# Designing a nanobody against a thiamine-binding protein domain

Our target is a thiamine-binding protein domain-containing protein from Bacteroidia.

Target sequence: MSVLVNFAMFPTDTGSSLSTPVSKVIELIKNSGVQYQLGPMGTTIETEGMEEALDVINQAHTLLAKNHDRIYTTITIDARKGDVGRMQSKIQSIENNIGKVNT

Starting nanobody, numbered sequentially rather than by an antibody scheme: QVQLVESGGGLVQPGGSLRLSCVASGFTFSKYAMNWFRQAPGKEREFVAGVWSSGGITYYADSVKGRFTVSRDDAKNTVYLQMNSLKPEDTGVYYCKRWDRKNRRYLWGQGTQVTVSS

Here is the predicted structure of the unmutated complex.
């Protein structure tokens, strides 16, 4: 099983300062041991099962909820049977077709 | 009974090498991704390296890229961490970890101490 998740999570009650809460979420993901990639539209993670992916997202939410009354989250999930490593293999498949791309 | 047992830690001088092992039992080892974490005194556990269940696909914390290599031997139910060019900041207790699908939590080994000191 390969579960690929793109998500963005941030508090909506902080006024002007978002860098610290977002940085804490990224640090949590970095230290979770899942493979991840930070992108301009959110963070992508890959796990071997849905439960692990949702646990990472729930931990991120719980971390922010300690100090924030309102949290906005978007989550896109692509789960499929088969081997893991799709984060890298999706890029490689495109590059095999059209040459090197920016990532 | 599911168990993860780390070994291979010890005292080593800066620039030296160690190879850690984590032997797994009580589950179908080849179907699980395995991670290495470490914890320095007074600090939180931090991710070091991971290897997917498919074998051959690995990923690393930036602080260890190029120095550490994670690998697995599914026939021996063992994941390895080859640590080269060791630095004092690599000192800590090293743990292996996997996701426990049954209990929906992470399963951790008991750890092995690595000390890098002159």
């Amino acid at each position: 099983m390969s579960v690929l998740v793109n998500f963005a999570m941030f508090p909506t009650d902080t006024g002007s300062s978002l860098s610290t809460p977002v940085s804490k979420v990224i640090e949590l993901i970095k230290n979770s041991g899942v493979q991840y990639q930070l992108g301009p539209m959110g963070t992508t993670i890959e796990t071997e099962g849905m439960e692990e992916a949702l646990d990472v997202i729930n931990q991120a939410h719980t971390l922010l909820a300690k100090n924030h009354d309102r949290i906005y989250t978007t989550i896109t999930i692509d789960a499929r049977k088969g081997d893991v490593g799709r984060m890298q293999s999706k890029i490689q498949s495109i590059e095999n077709n059209i040459g090197k791309v920016n990532t | 009974q599911v168990q993860l047992v780390e070994s291979g830690g010890g005292l080593v001088q800066p620039g030296g090498s160690l190879r850690l092992s984590c032997v797994a039992s009580g589950f179908t080892f080849s179907k699980y991704a395995m991670n290495w974490f470490r914890q320095a005194p007074g600090k939180e556990r931090e991710f070091v390296a991971g290897v997917w269940s498919s074998g051959g696909i690995t990923y690393y914390a930036d602080s260890v890229k190029g120095r550490f290599t994670v690998s697995r031997d599914d026939a021996k139910n063992t994941v390895y961490l080859q640590m080269n060019s060791l630095k004092p900041e690599d000192t800590g207790v090293y743990y292996c970890k996997r996701w426990d699908r049954k209990n929906r939590r992470y399963l951790w080994g008991q750890g092995t101490q690595v000390t890098v000191s002159s």

All structures and binding effects here are computed, not measured.

## 1. S53Y

We begin in the binder's CDR2 with S53Y. The serine hydrogen-bonds to target E48 through both backbone and side chain. In the prediction, this mutant looks like a worse binder than the starting design, which remains our baseline. No reliable bound arrangement emerges, so we can only suspect that tyrosine is too bulky here.

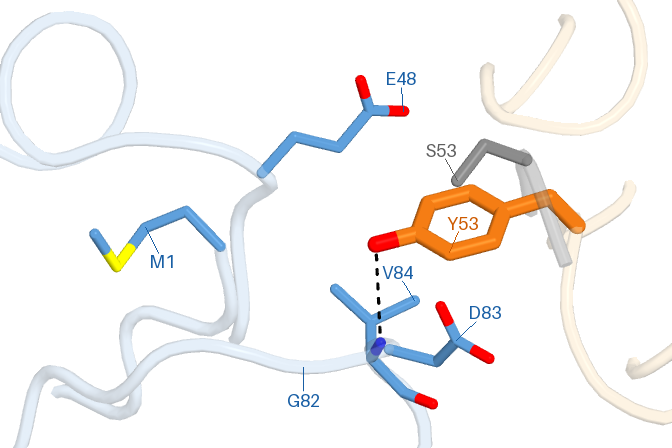
S53Y near target E48, D83 and V84, with the old side chain gray, the new one orange and target residues blue. Dashes in these pictures mark polar contacts in a single prediction; the text goes by what most predictions agree on, which may be fewer bonds.

## 2. R104G

Next is R104G in CDR3, where the arginine only grazes target E51. What happens to predicted binding is that it goes up, and this becomes the baseline. The glycine merely brushes target D55, so the contacts don't explain the gain.

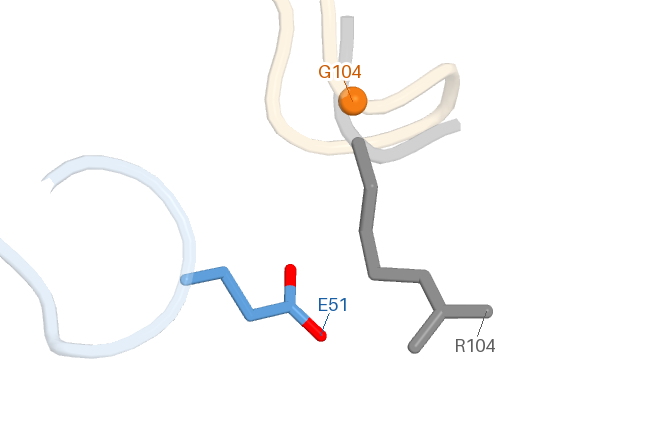
R104G beside target E51.

## 3. Y59L

Consider Y59L in CDR2. The tyrosine hydrogen-bonds to the backbone of target G33 and rests against V34 and Q35 in the same loop. Relative to the baseline, predicted affinity is lowered, so tyrosine stays. Leucine hardly reaches that loop, and binder N35 and W52 lose their hydrogen bonds to it. Tyrosine's length and hydroxyl probably both help.

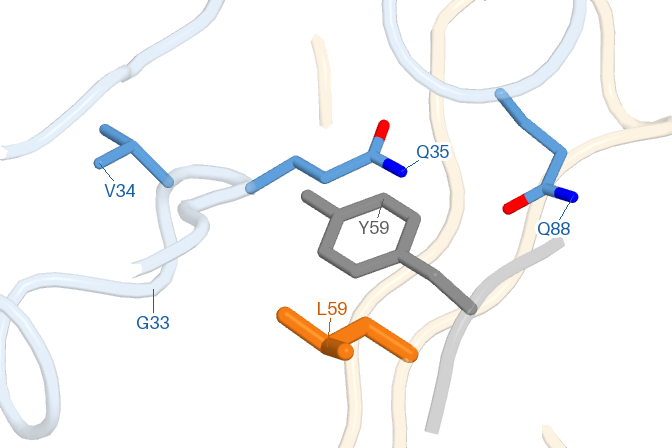
Y59L with target G33, V34 and Q35.

## 4. W52Y

W52Y replaces a CDR2 tryptophan that hydrogen-bonds to target Q35 and covers E46, T47, E48 and V84. Think of it as neutral for predicted binding; the baseline stands. Tyrosine keeps the Q35 bond and adds one to target E46's backbone. Elsewhere, binder S54 gains bonds to target E48 while binder A33 and R101 lose theirs, so gains and losses may cancel.

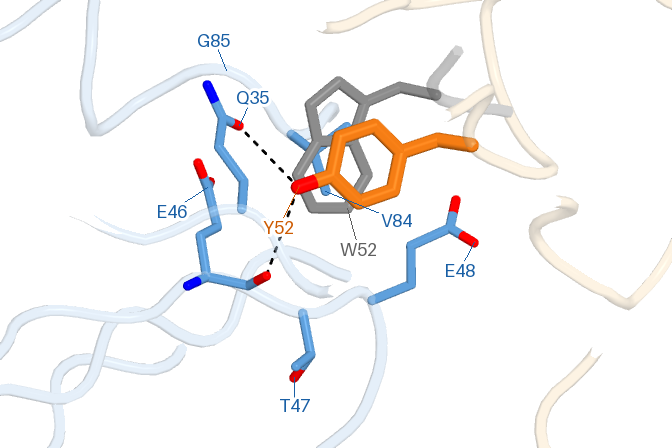
W52Y among target Q35, E46, E48 and V84.

## 5. W99Q

In CDR3, W99Q changes a tryptophan lying against target E51, E52 and D55. Our note on this one: predicted to be a far better binder, and the new baseline.

Glutamine hydrogen-bonds to target E52 and nestles against target G33 and V34. Binder R101 switches its salt bridge from target E48 to D55, while binder Y106 lets go of E52. A smaller, polar residue probably suits this acidic patch and lets the loop settle differently, even though binder D100 now approaches the like-charged E52.

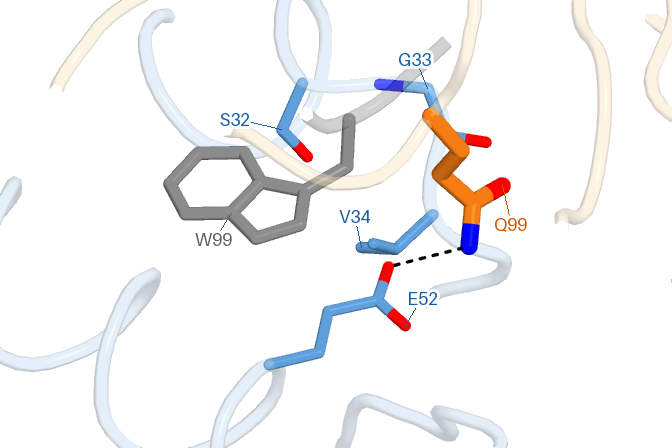
W99Q with target G33, V34 and E52, the old binder laid onto the new pose.

## 6. N35Q

N35Q lengthens a CDR1 asparagine that sits against target G33 and hydrogen-bonds to its backbone. As modelled, the mutant looks like a far worse binder than the baseline, and we leave it behind. Glutamine keeps the bond but loses the snug contact. Binder F37 also comes away from target N31 and G33, and binder Y59 loses its bond to G33. One extra methylene seems enough to disturb the fit around this glycine.

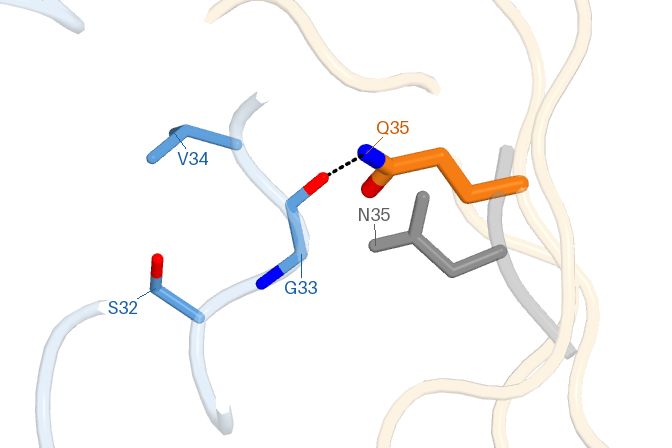
Binder N35Q facing target S32, G33 and V34.

## 7. R101W

Now take R101W in CDR3. The arginine forms a salt bridge with target D55 and leans on target Q59, both helical residues. What predicted binding does here is go down, so we keep arginine. Tryptophan still touches Q59 but cannot pair with D55's charge, which is the likely cost.

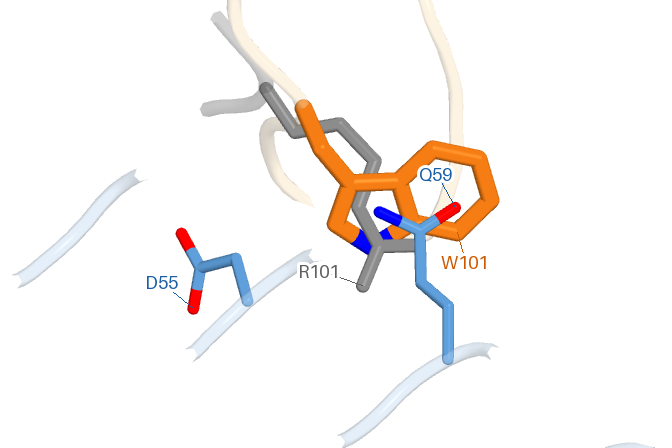
R101W beside target D55 and Q59.

## 8. W52Y

Consider W52Y again, on the present baseline. The CDR2 tryptophan contacts target E46, T47, E48 and V84, now without a hydrogen bond to target Q35. Predicted affinity is raised, and we carry the mutation forward.

Tyrosine bonds to both Q35 and the E46 backbone while staying against E48 and V84. This time the Q35 bond is a gain, and the earlier losses elsewhere don't recur. That may be why a mutation that looks neutral before W99Q helps after it.

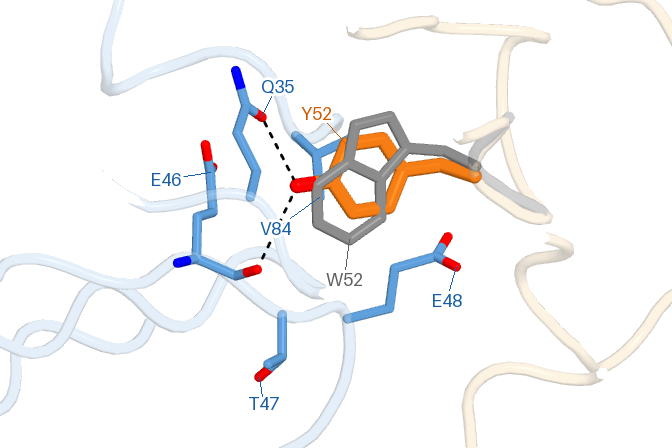
W52Y with target Q35, E46, T47, E48 and V84.

## 9. I57S

I57S shrinks a CDR2 isoleucine that rests on target V84. Think of this as a neutral mutation for computed binding, leaving the baseline unchanged. Serine scarcely reaches V84, which suggests that this hydrophobic contact contributes little.

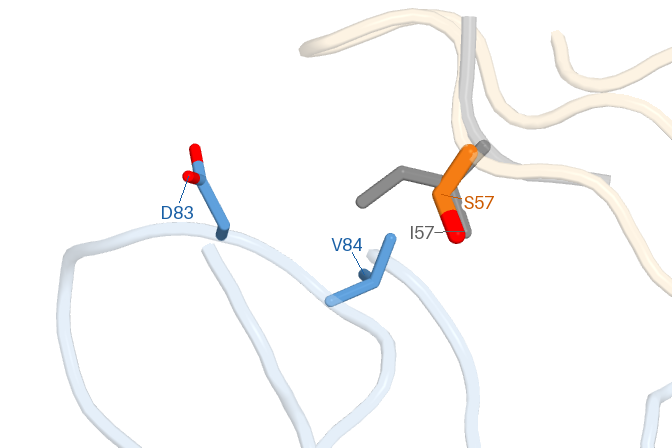
I57S near target D83 and V84.

## 10. S53A

S53A removes the hydroxyl from the CDR2 serine whose side chain and backbone both bond to target E48. The prediction reads: probably a neutral change. We stay with serine. Alanine preserves the backbone bond, so the hydroxyl seems dispensable. Taken with S53Y, this suggests that small size matters more.

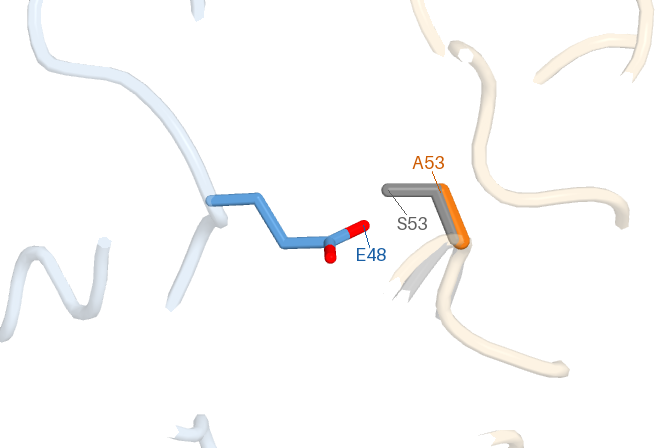
S53A beside target E48.

## 11. Y106K

Y106K replaces a CDR3 tyrosine that now lies against target S32 and hydrogen-bonds to target Q59. The modelled mutant looks like a worse binder than the baseline, so we set it aside. Lysine keeps the Q59 bond but loses S32. Binder Q99 also parts from target E52, and binder R101 loses its salt bridge to target D55. The cost may therefore be spread across the loop.

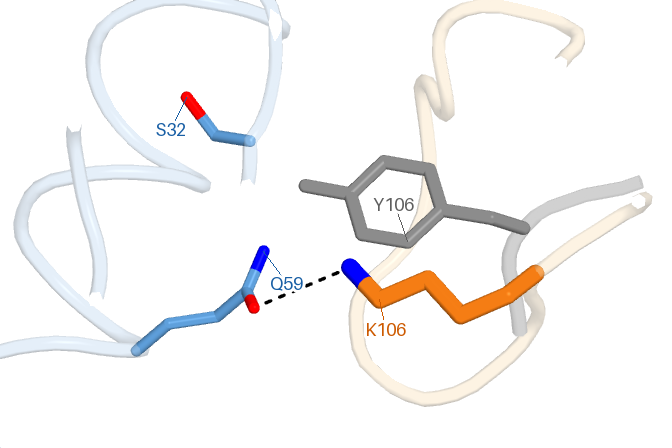
Y106K with target S32 and Q59.

## 12. S54D

Back in CDR2, S54D changes another serine that bonds to target E48 through backbone and side chain. What happens to predicted binding is that it stays put, as does our baseline. Aspartate retains only the backbone bond and brings its negative charge near target D83. You might expect a penalty, and the contacts don't explain its absence.

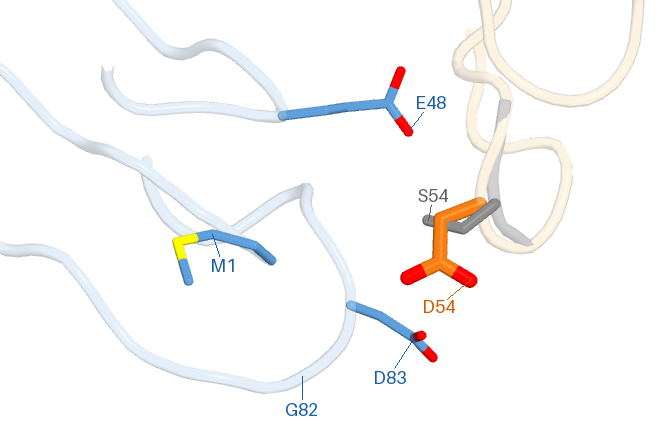
S54D near target E48, G82 and D83.

## 13. N35D

Consider N35D, at the CDR1 asparagine that touches target G33 and bonds to its backbone. Predicted affinity falls far below the baseline, so asparagine stays. The mutant has no dependable pose to inspect. Aspartate is about the same size, but it cannot donate a side-chain hydrogen bond, and burying its charge would plausibly be costly.

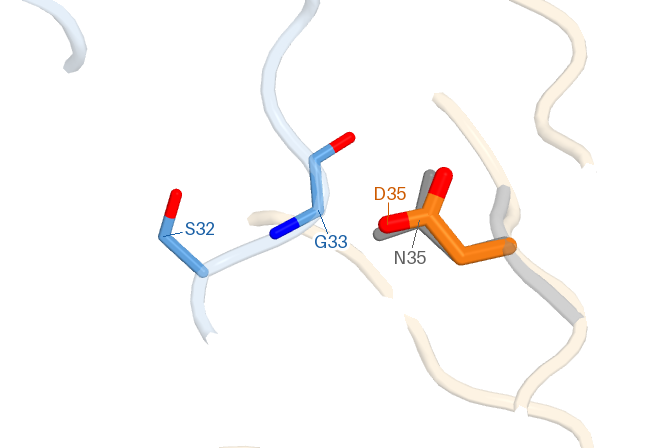
N35D with target S32 and G33, the mutant laid onto the earlier design's pose.

## 14. Y106V

Y106V puts a short, branched residue in place of the CDR3 tyrosine contacting target S32 and Q59. Think of it as a predicted downgrade, which we don't keep. Valine makes no lasting contact with the target, and binder R101 loses hold of target D55 and Q59. Valine is probably too short for this job.

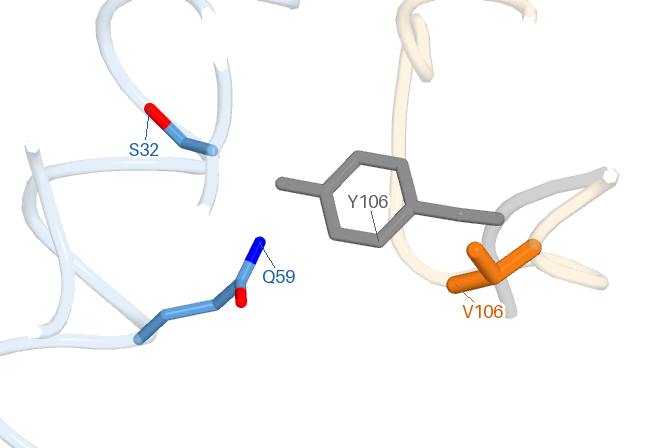
Y106V with target S32 and Q59.

## 15. Y106H

Y106H swaps that same tyrosine, with its contacts to target S32 and Q59, for a smaller polar ring. The computed verdict: probably a worse binder, so the baseline holds. Histidine finds no steady partner, and binder R101 again loses target D55 and Q59. All three replacements at 106 break the R101 salt bridge, suggesting that tyrosine helps position the loop.

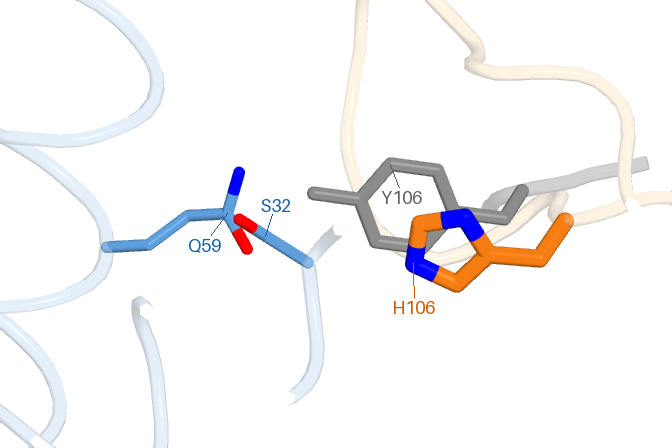
Y106H with target S32 and Q59.

## 16. Y52V

Y52V replaces the CDR2 tyrosine that bonds to target Q35 and the E46 backbone and rests on E48 and V84. In the prediction, this mutant looks like a worse binder than the baseline, and we keep tyrosine. Valine retains only V84, and binder S54 loses its backbone bond to target E48. This site apparently prefers a large ring that can also hydrogen-bond.

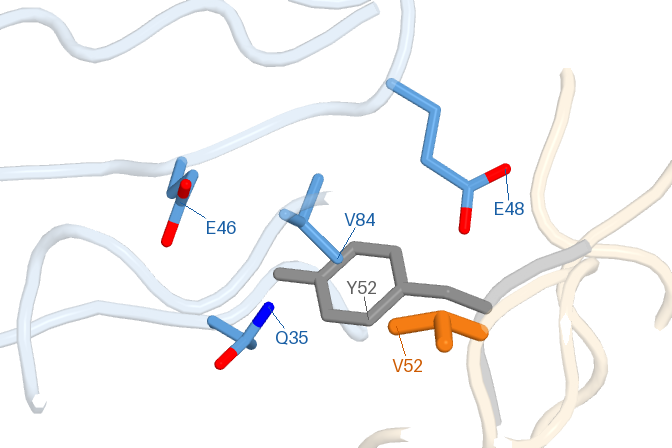
Y52V among target Q35, E46, E48 and V84.

## What this target wants

The best design carries R104G, W99Q and W52Y. It is predicted to bind far better than the starting nanobody, with a confidently modelled interface.

Final sequence: QVQLVESGGGLVQPGGSLRLSCVASGFTFSKYAMNWFRQAPGKEREFVAGVYSSGGITYYADSVKGRFTVSRDDAKNTVYLQMNSLKPEDTGVYYCKRQDRKNGRYLWGQGTQVTVSS

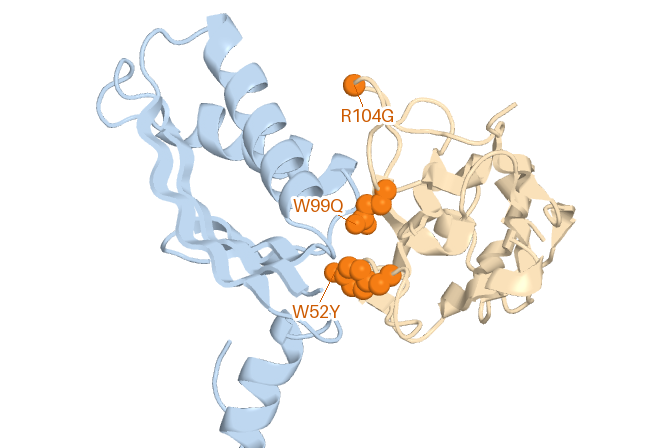
The final complex, target pale blue and binder pale orange, with side chains that differ from the start as orange spheres.

So what do the predictions favor? First, they favor a close fit around target G33, with binder N35 and Y59 bonding to its backbone. Framework F37 and F47 sit against it too, and binder K97 bonds to neighboring S32, though these three are untested.

Second, in CDR2, they favor tyrosine at 52, once Q99 is present, and a small residue at 53, whose backbone bonds to target E48. Binder positions 54 and 57 tolerate the mutations tried.

Third, in CDR3, they favor polar and charged partners for the target's acidic helical surface: glutamine at 99 for E52 and arginine at 101 for D55, apparently supported by tyrosine at 106. Glycine at 104 helps for unclear reasons.

They argue against tryptophan at binder positions 99 or 101, bulk at 53, and trading the tyrosines at 52, 59 or 106 for smaller residues. Above all, they warn against lengthening binder N35 or making it acidic.